Client: My target is a DUF2153 domain-containing protein from TACK group archaea, possibly a single domain of it: MSSSEPLFLRNLSEWVEEQKKILRALKQSEKELEDADRLMLVLAARVACYHISRTIRGFESWLQNPLVIGLMPMEMVREMQKKLWEIMYTLIEYDIKHTSDYQGYLKKALSEQKLPSLLFQVREEKRRPPQLPYML

My starting minibinder is: SLAVVEAYFKRSPKFLPVLFYVEYGQREAAIQFLEQMLEDAERYGDPDFTEEDRKDSYELIEYLKSQ

Here is the predicted structure of the unmutated complex.
Amino acid sequence: MSSSEPLFLRNLSEWVEEQKKILRALKQSEKELEDADRLMLVLAARVACYHISRTIRGFESWLQNPLVIGLMPMEMVREMQKKLWEIMYTLIEYDIKHTSDYQGYLKKALSEQKLPSLLFQVREEKRRPPQLPYML
Amino acid sequence: SLAVVEAYFKRSPKFLPVLFYVEYGQREAAIQFLEQMLEDAERYGDPDFTEEDRKDSYELIEYLKSQ
């Protein structure tokens, strides 16, 4: 048995796919970043994870509303939750990669006594990472 | 109409419940959801709830009431 997808769920799917596409484009543009700059990407991913976790919790609370329970079949609930958790999964992969790369950089910097500075100076045009999806 | 609400959803996924309620003919529930979201943002000081979200919420409430 098949039925057409409700418009709210199609809109959510389109929004999720756009976030994934933005994140893939960001991953490509980051090939120019120096390893010292990857800390900001780690921090940005963690802020984004915080925001998507709050959105997921808000939707979980909303799904407890009796009117919603009566109108939304369980398969739609599961699909909505899966789409939101796919964004979280992708952000966690991003965090793991950049944390791992930054850890390797920092290990070398400690052994060579060439520690980075977080007070800030910089060649702005090459150092500012793109803003991650779902930030702000 | 649904197109109006879709435009607000594209600005912020916080409006997904409004889109759901309007699609299923639950205009009063959509209004109540928006009012609750505004009240919760005031009560808890939600850093994710921007001034644009607040303005959009009031605009959506007025639109839905005019239907």

What is the site like?

Consultant: It is a mostly helical surface. The target's Phe8, Phe59, Trp62 and Leu71 are largely nonpolar, while Asn11 and Arg54 offer polar contacts. All structures and binding effects here are computed, with no experimental test. Each trial is compared with the reference, the best design so far.

Client: The first trial is Q26E. The binder's Gln26 sits in a loop against target Leu67.

Consultant: The modelled interface improves, making this the reference. Glu26 rests on target Leu71 instead, though that hardly explains the gain.

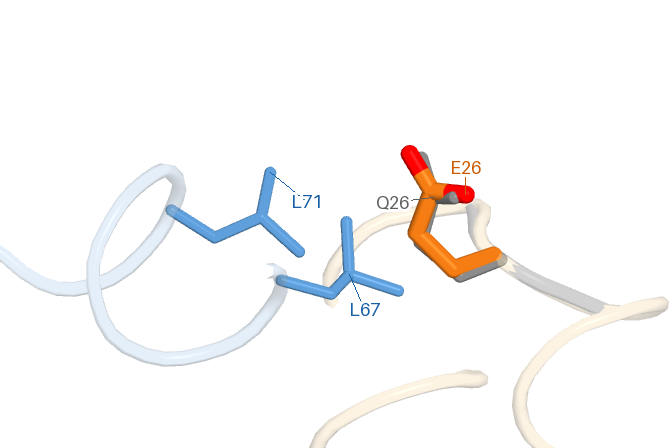
Q26E near target Leu67 and Leu71, with the old side chain gray, the new one orange and target residues blue. Here and below, any dashes link polar atoms that lie close in one sampled model; the text follows the consensus of the predictions, so the two can differ.

Client: What about E6F, L19N and A29D? Glu6, in helix 1, touches target Leu7 and hydrogen-bonds to Asn11. Leu19, in helix 2, contacts target Phe8 and Asn11, and Ala29 grazes target Leu67.

Consultant: Predicted binding is greatly reduced. The binder shifts, and Phe6 lands on target Ala44 and Val47. Asn19 hydrogen-bonds to target Asn11 and Asp29 meets target Leu67, but helix 1 loses contacts that probably helped seat it.

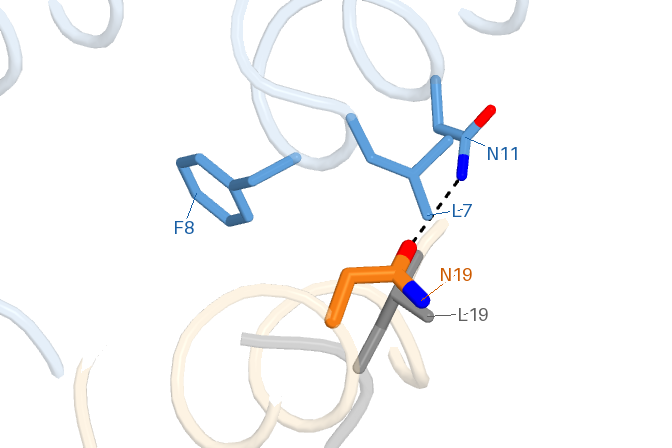
L19N with target Leu7, Phe8 and Asn11.

Client: And L16Y, P17D and P47N? In helix 2, Leu16 touches target Phe8, Leu12 and Phe59, and Pro17 touches target Trp62. Loop residue Pro47 brushes target Tyr50 and Arg54.

Consultant: The modelled interface deteriorates sharply, with no reliable placement of the binder. Added bulk or charge against an aromatic surface could be responsible.

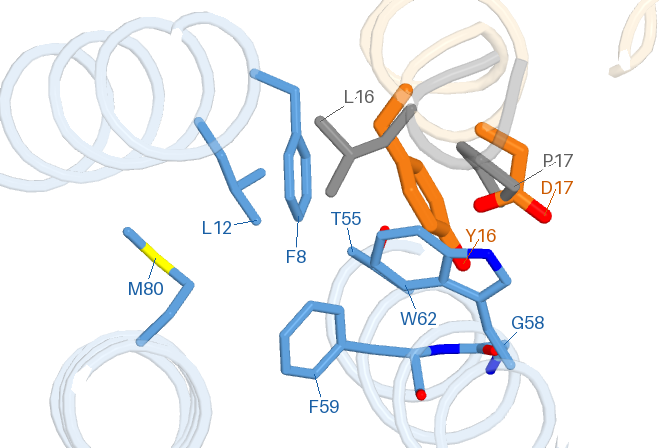
L16Y and P17D near target Phe8, Leu12, Phe59 and Trp62.

Client: How does F20L fare alone? Phe20, in helix 2, lies against target Phe8, Trp62, Leu71 and Met72.

Consultant: It is predicted to bind much more weakly. Leu20 keeps these partners except Leu71, which the binder's Tyr21 picks up. The hollow apparently needs the size and flat shape of a phenyl ring.

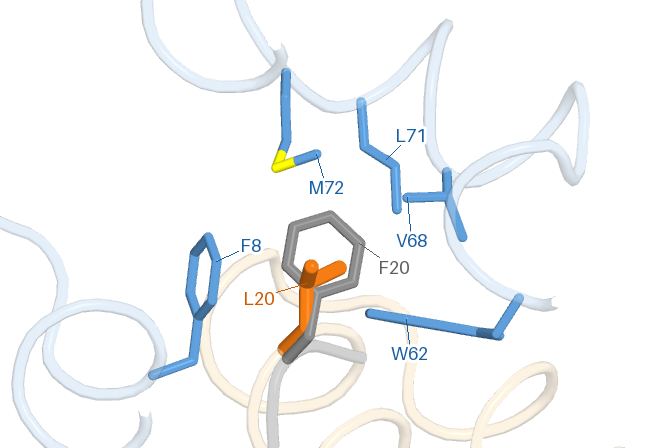
F20L among target Phe8, Trp62, Val68, Leu71 and Met72.

Client: Suppose F20L comes with L2M and L16V? Leu2 touches target Leu7, while Leu16 and Phe20 share target Phe8.

Consultant: The modelled interaction gets far weaker, and no dependable pose emerges. F20L is damaging alone, so this says little about the others.

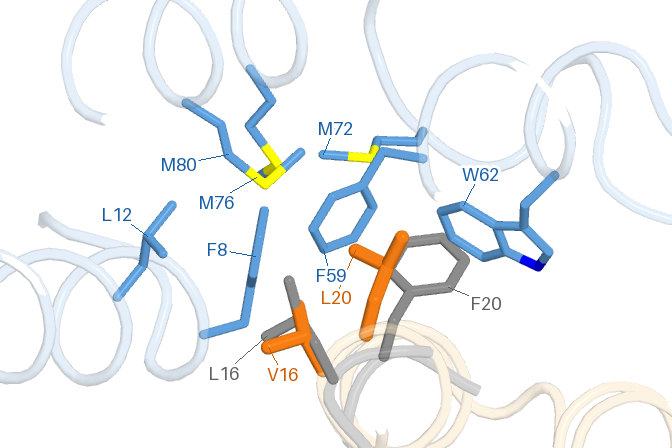
F20L and L16V near target Phe8, Leu12, Phe59 and Trp62.

Client: What of L2W, L16S and L19D? These leucines cover target Leu7, Phe8, Asn11, Leu12 and Phe59.

Consultant: The combination is predicted to impair binding severely, leaving the pose uncertain. A charge beside target Phe8 is one plausible cause.

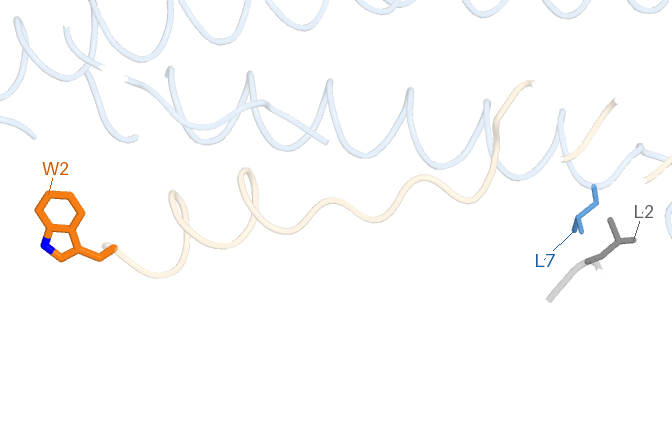
L2W beside target Leu7, with the variant laid onto the earlier design's pose.

Client: Next are F9W, M37L and G45D. Phe9, in helix 1, touches target Asn11 and Trp15. Met37 and Gly45 have no steady partner.

Consultant: Predicted binding is improved, and all three carry forward. Trp9 keeps those neighbors, reaches target Glu14 and hydrogen-bonds to Asn11. Leu37 and Asp45 make no lasting contact, while the binder's Phe20 gains target Met76. The larger indole may help, but its contribution isn't isolated.

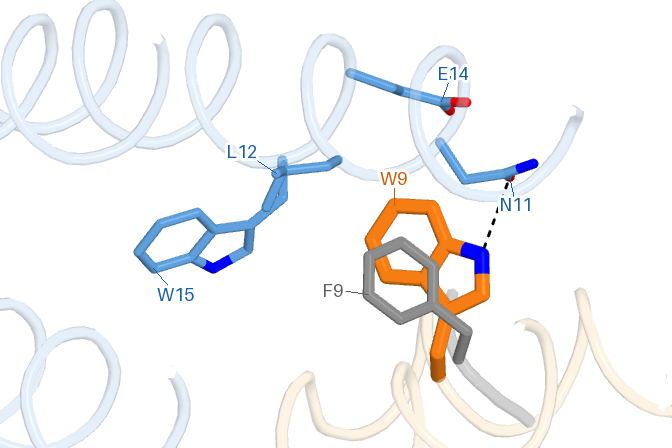
F9W with target Asn11, Leu12, Glu14 and Trp15.

Client: How about L16A, Y24M and K55E? Leu16 contacts target Phe8, Leu12 and Phe59, and Tyr24, in helix 2, contacts target Leu71 and Met76. Lys55, in helix 4, has no steady contact.

Consultant: This design is predicted to bind more tightly and becomes the reference. Ala16 keeps only target Phe59, Met24 just skims its partners, and Glu55 remains unengaged. The binder's Trp9 gives up its hydrogen bond and target Glu14 and Trp15, moving onto Phe8 and Leu12. Perhaps alanine frees room for the indole.

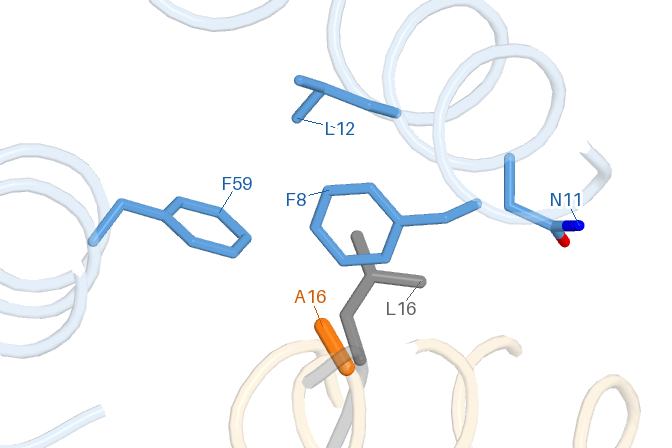
L16A with target Phe8, Asn11, Leu12 and Phe59.

Client: And K10H, P17I and Y44L? Lys10 grazes target Glu14, Pro17 touches target Trp62 and Leu136, and Tyr44, in helix 3, rests on target Leu132 and Pro133.

Consultant: Predicted binding is heavily reduced. The pose moves, Ile17 retains only target Trp62, and neither His10 nor Leu44 holds a contact. Losing hold of the target's C-terminal loop may contribute.

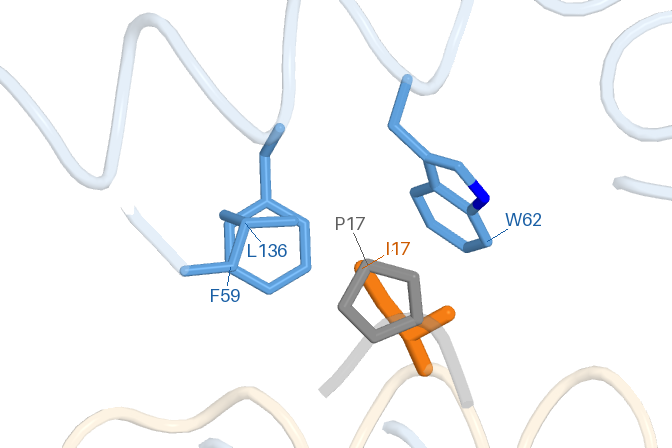
P17I near target Phe59, Trp62 and Leu136.

Client: What happens with F20Y, E23T and L37K? Phe20 sits among target Phe8, Trp62, Leu71, Met72 and Met76. Glu23, in helix 2, hydrogen-bonds to the backbone of target Leu7 and Phe8. Leu37 brushes target Leu136.

Consultant: The modelled interface deteriorates badly, with no trustworthy pose. Tyrosine would put a hydroxyl in a greasy hollow, and threonine is probably too short to reach that backbone.

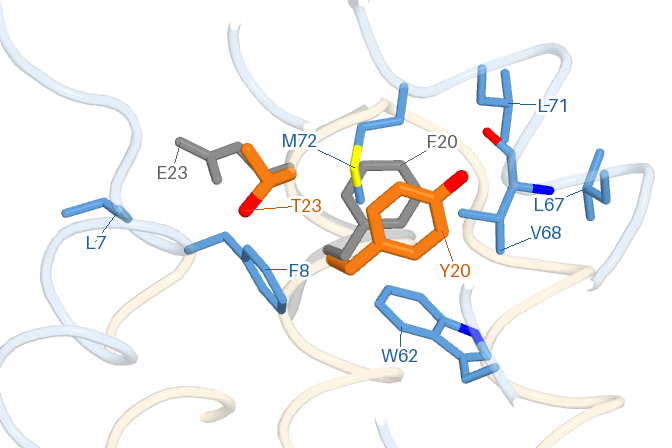
F20Y and E23T near target Leu7, Phe8, Trp62 and Leu71, with the variant laid onto the earlier design's pose.

Client: Then L19V, F20M and E26S? Leu19 touches target Leu7, Phe8 and Asn11, Phe20 fills its hollow, and Glu26 leans on target Leu71.

Consultant: They are predicted to impair binding greatly, and the binder finds no convincing position. Like leucine, methionine lacks a ring, though the other substitutions may share the blame.

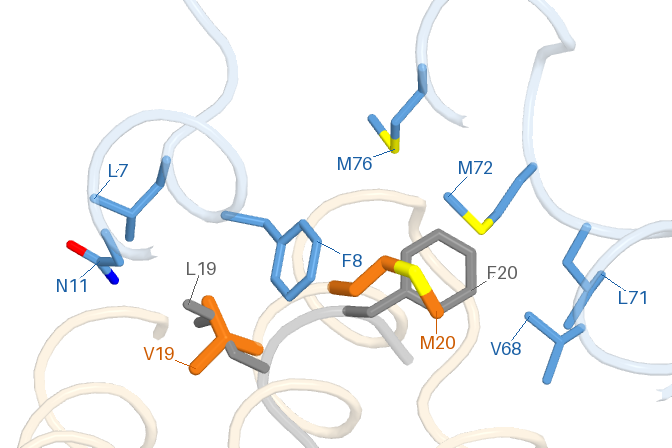
F20M and L19V near target Leu7, Phe8, Leu71 and Met72.

Client: What about L19F, E23H and D48E? Leu19 and Glu23 both meet target Leu7 and Phe8. Loop residue Asp48 hydrogen-bonds to target Tyr50 and forms a salt bridge with Arg54.

Consultant: The modelled interaction gets much weaker. Phe19 loses target Asn11, His23 bonds to the backbone of target Ser4 instead, and Glu48 bonds to target His51 without the salt bridge. The original polar contacts likely depend on precise geometry.

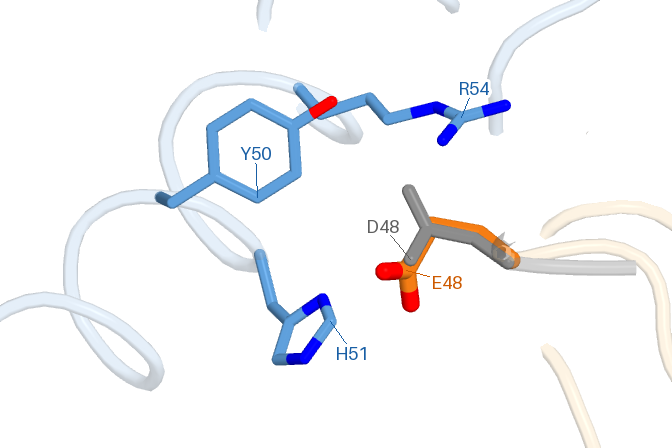
D48E with target Tyr50, His51 and Arg54.

Client: And F20Y with D45E and D48N? Phe20 occupies the hollow by target Trp62, Asp45 has no steady partner, and Asp48 pairs with target Arg54.

Consultant: Predicted binding is drastically reduced, and the pose is unresolved. Either the added hydroxyl or the lost charge at 48 could account for it.

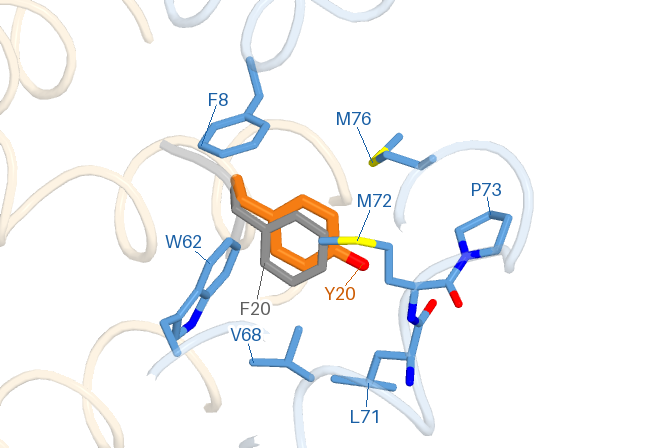
F20Y among target Phe8, Trp62, Leu71, Met72 and Met76.

Client: How do A16F, P17E and D40E do? Ala16 touches target Phe59, Pro17 touches target Trp62 and Leu136, and Asp40, in helix 3, touches target Met135.

Consultant: The variant is predicted to bind far more weakly. Phe16 adds target Phe8, Leu12 and Trp15, and Glu17 hydrogen-bonds to target Trp62, but Glu40 disengages. The binder's Tyr21 stops packing against target Trp62, and its Asp46 loses a salt bridge to target Arg54. The new bulk may displace these contacts.

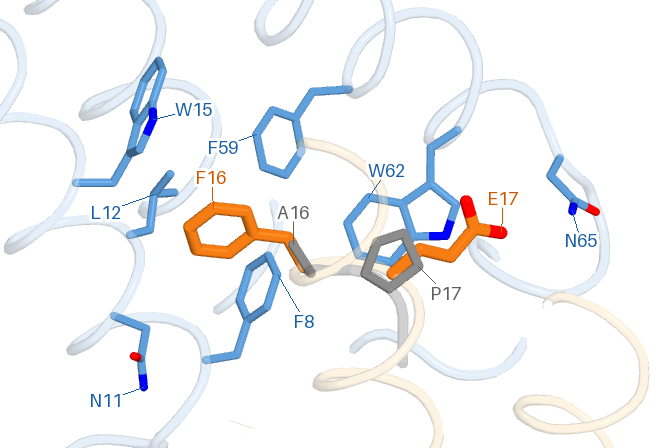
A16F and P17E near target Phe8, Trp15, Phe59 and Trp62.

Client: What does Y21L do? Tyr21, in helix 2, hydrogen-bonds to target Trp62 and also lies against Leu67, Val68 and Leu71.

Consultant: The modelled interface deteriorates markedly. Leu21 retains only target Val68. Tyrosine's broad ring and hydrogen bond probably both matter, and leucine supplies neither.

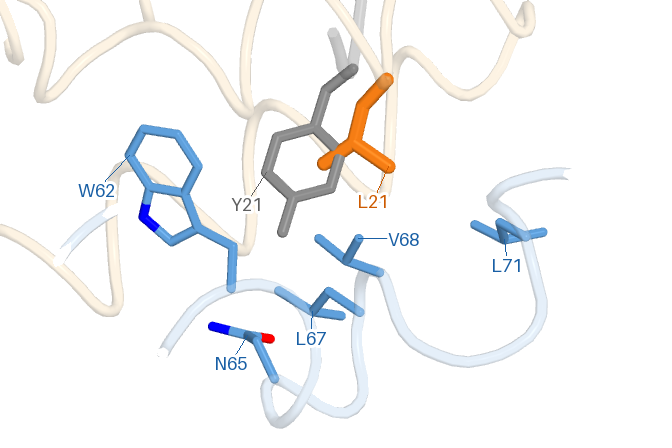
Y21L with target Trp62, Asn65, Leu67, Val68 and Leu71.

Client: And the reversal E26Q? Glu26 currently touches target Leu71.

Consultant: Predicted binding is essentially unchanged, so the reference keeps Glu26. Gln26 makes the same contact, suggesting the charge matters little in this background, despite the earlier gain.

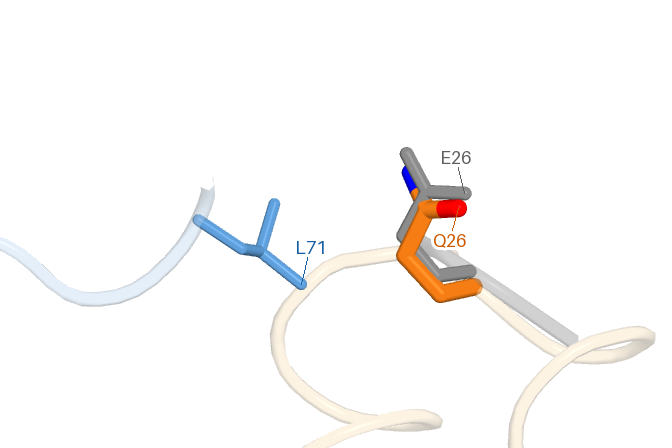
E26Q beside target Leu71.

Client: What about E6Y, L19V and D46E? Glu6 touches target Leu7 and hydrogen-bonds to Asn11, Leu19 contacts both and Phe8, and loop residue Asp46 pairs with target Arg54.

Consultant: The modelled interaction gets far weaker. Tyr6 leaves target Leu7 and bonds to Glu14 instead of Asn11, Val19 keeps only target Phe8, and Glu46 loses the salt bridge. These losses probably add up.

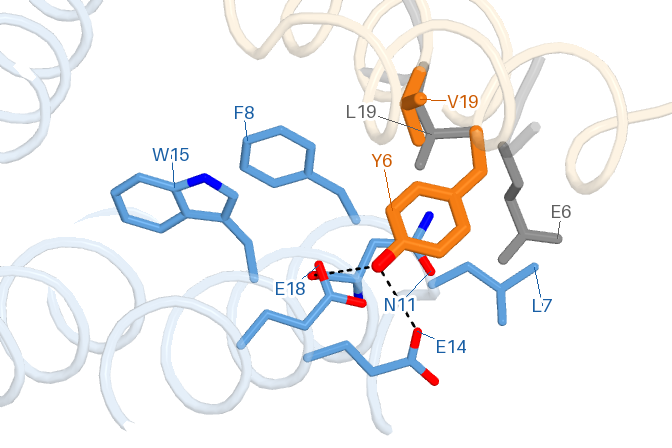
E6Y and L19V near target Leu7, Phe8, Asn11 and Glu14.

Client: Which design is best overall?

Consultant: The one carrying F9W, L16A, Y24M, Q26E, M37L, G45D and K55E. It has a confidently modelled interface and is predicted to bind much more tightly than the start: SLAVVEAYWKRSPKFAPVLFYVEMGEREAAIQFLEQLLEDAERYDDPDFTEEDREDSYELIEYLKSQ

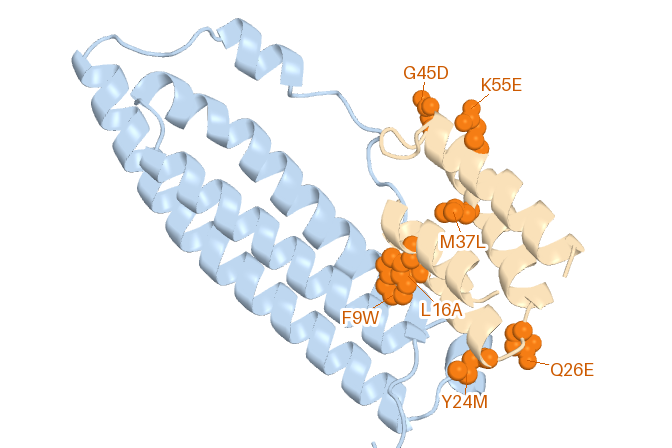
The final complex, target pale blue and binder pale orange, with side chains that differ from the start as orange spheres.

Client: So what does this target want?

Consultant: The predictions most clearly favor the binder's Phe20 in the nonpolar hollow and Tyr21 against target Trp62. Leucine is a poor replacement for either. Position 26 accepts glutamate or glutamine.

The remaining evidence comes from combined substitutions. It favors a large Trp9 alongside a small Ala16, with Pro17 and Leu19 completing the nonpolar face. It also favors Glu6 at target Asn11, Glu23 at the backbone of target Leu7 and Phe8, Tyr44 on the target's C-terminal loop, and Asp46 and Asp48 at target Arg54. Avoid aromatic bulk at 16, polar groups at 17, 19 or 20, and lengthening either of those aspartates.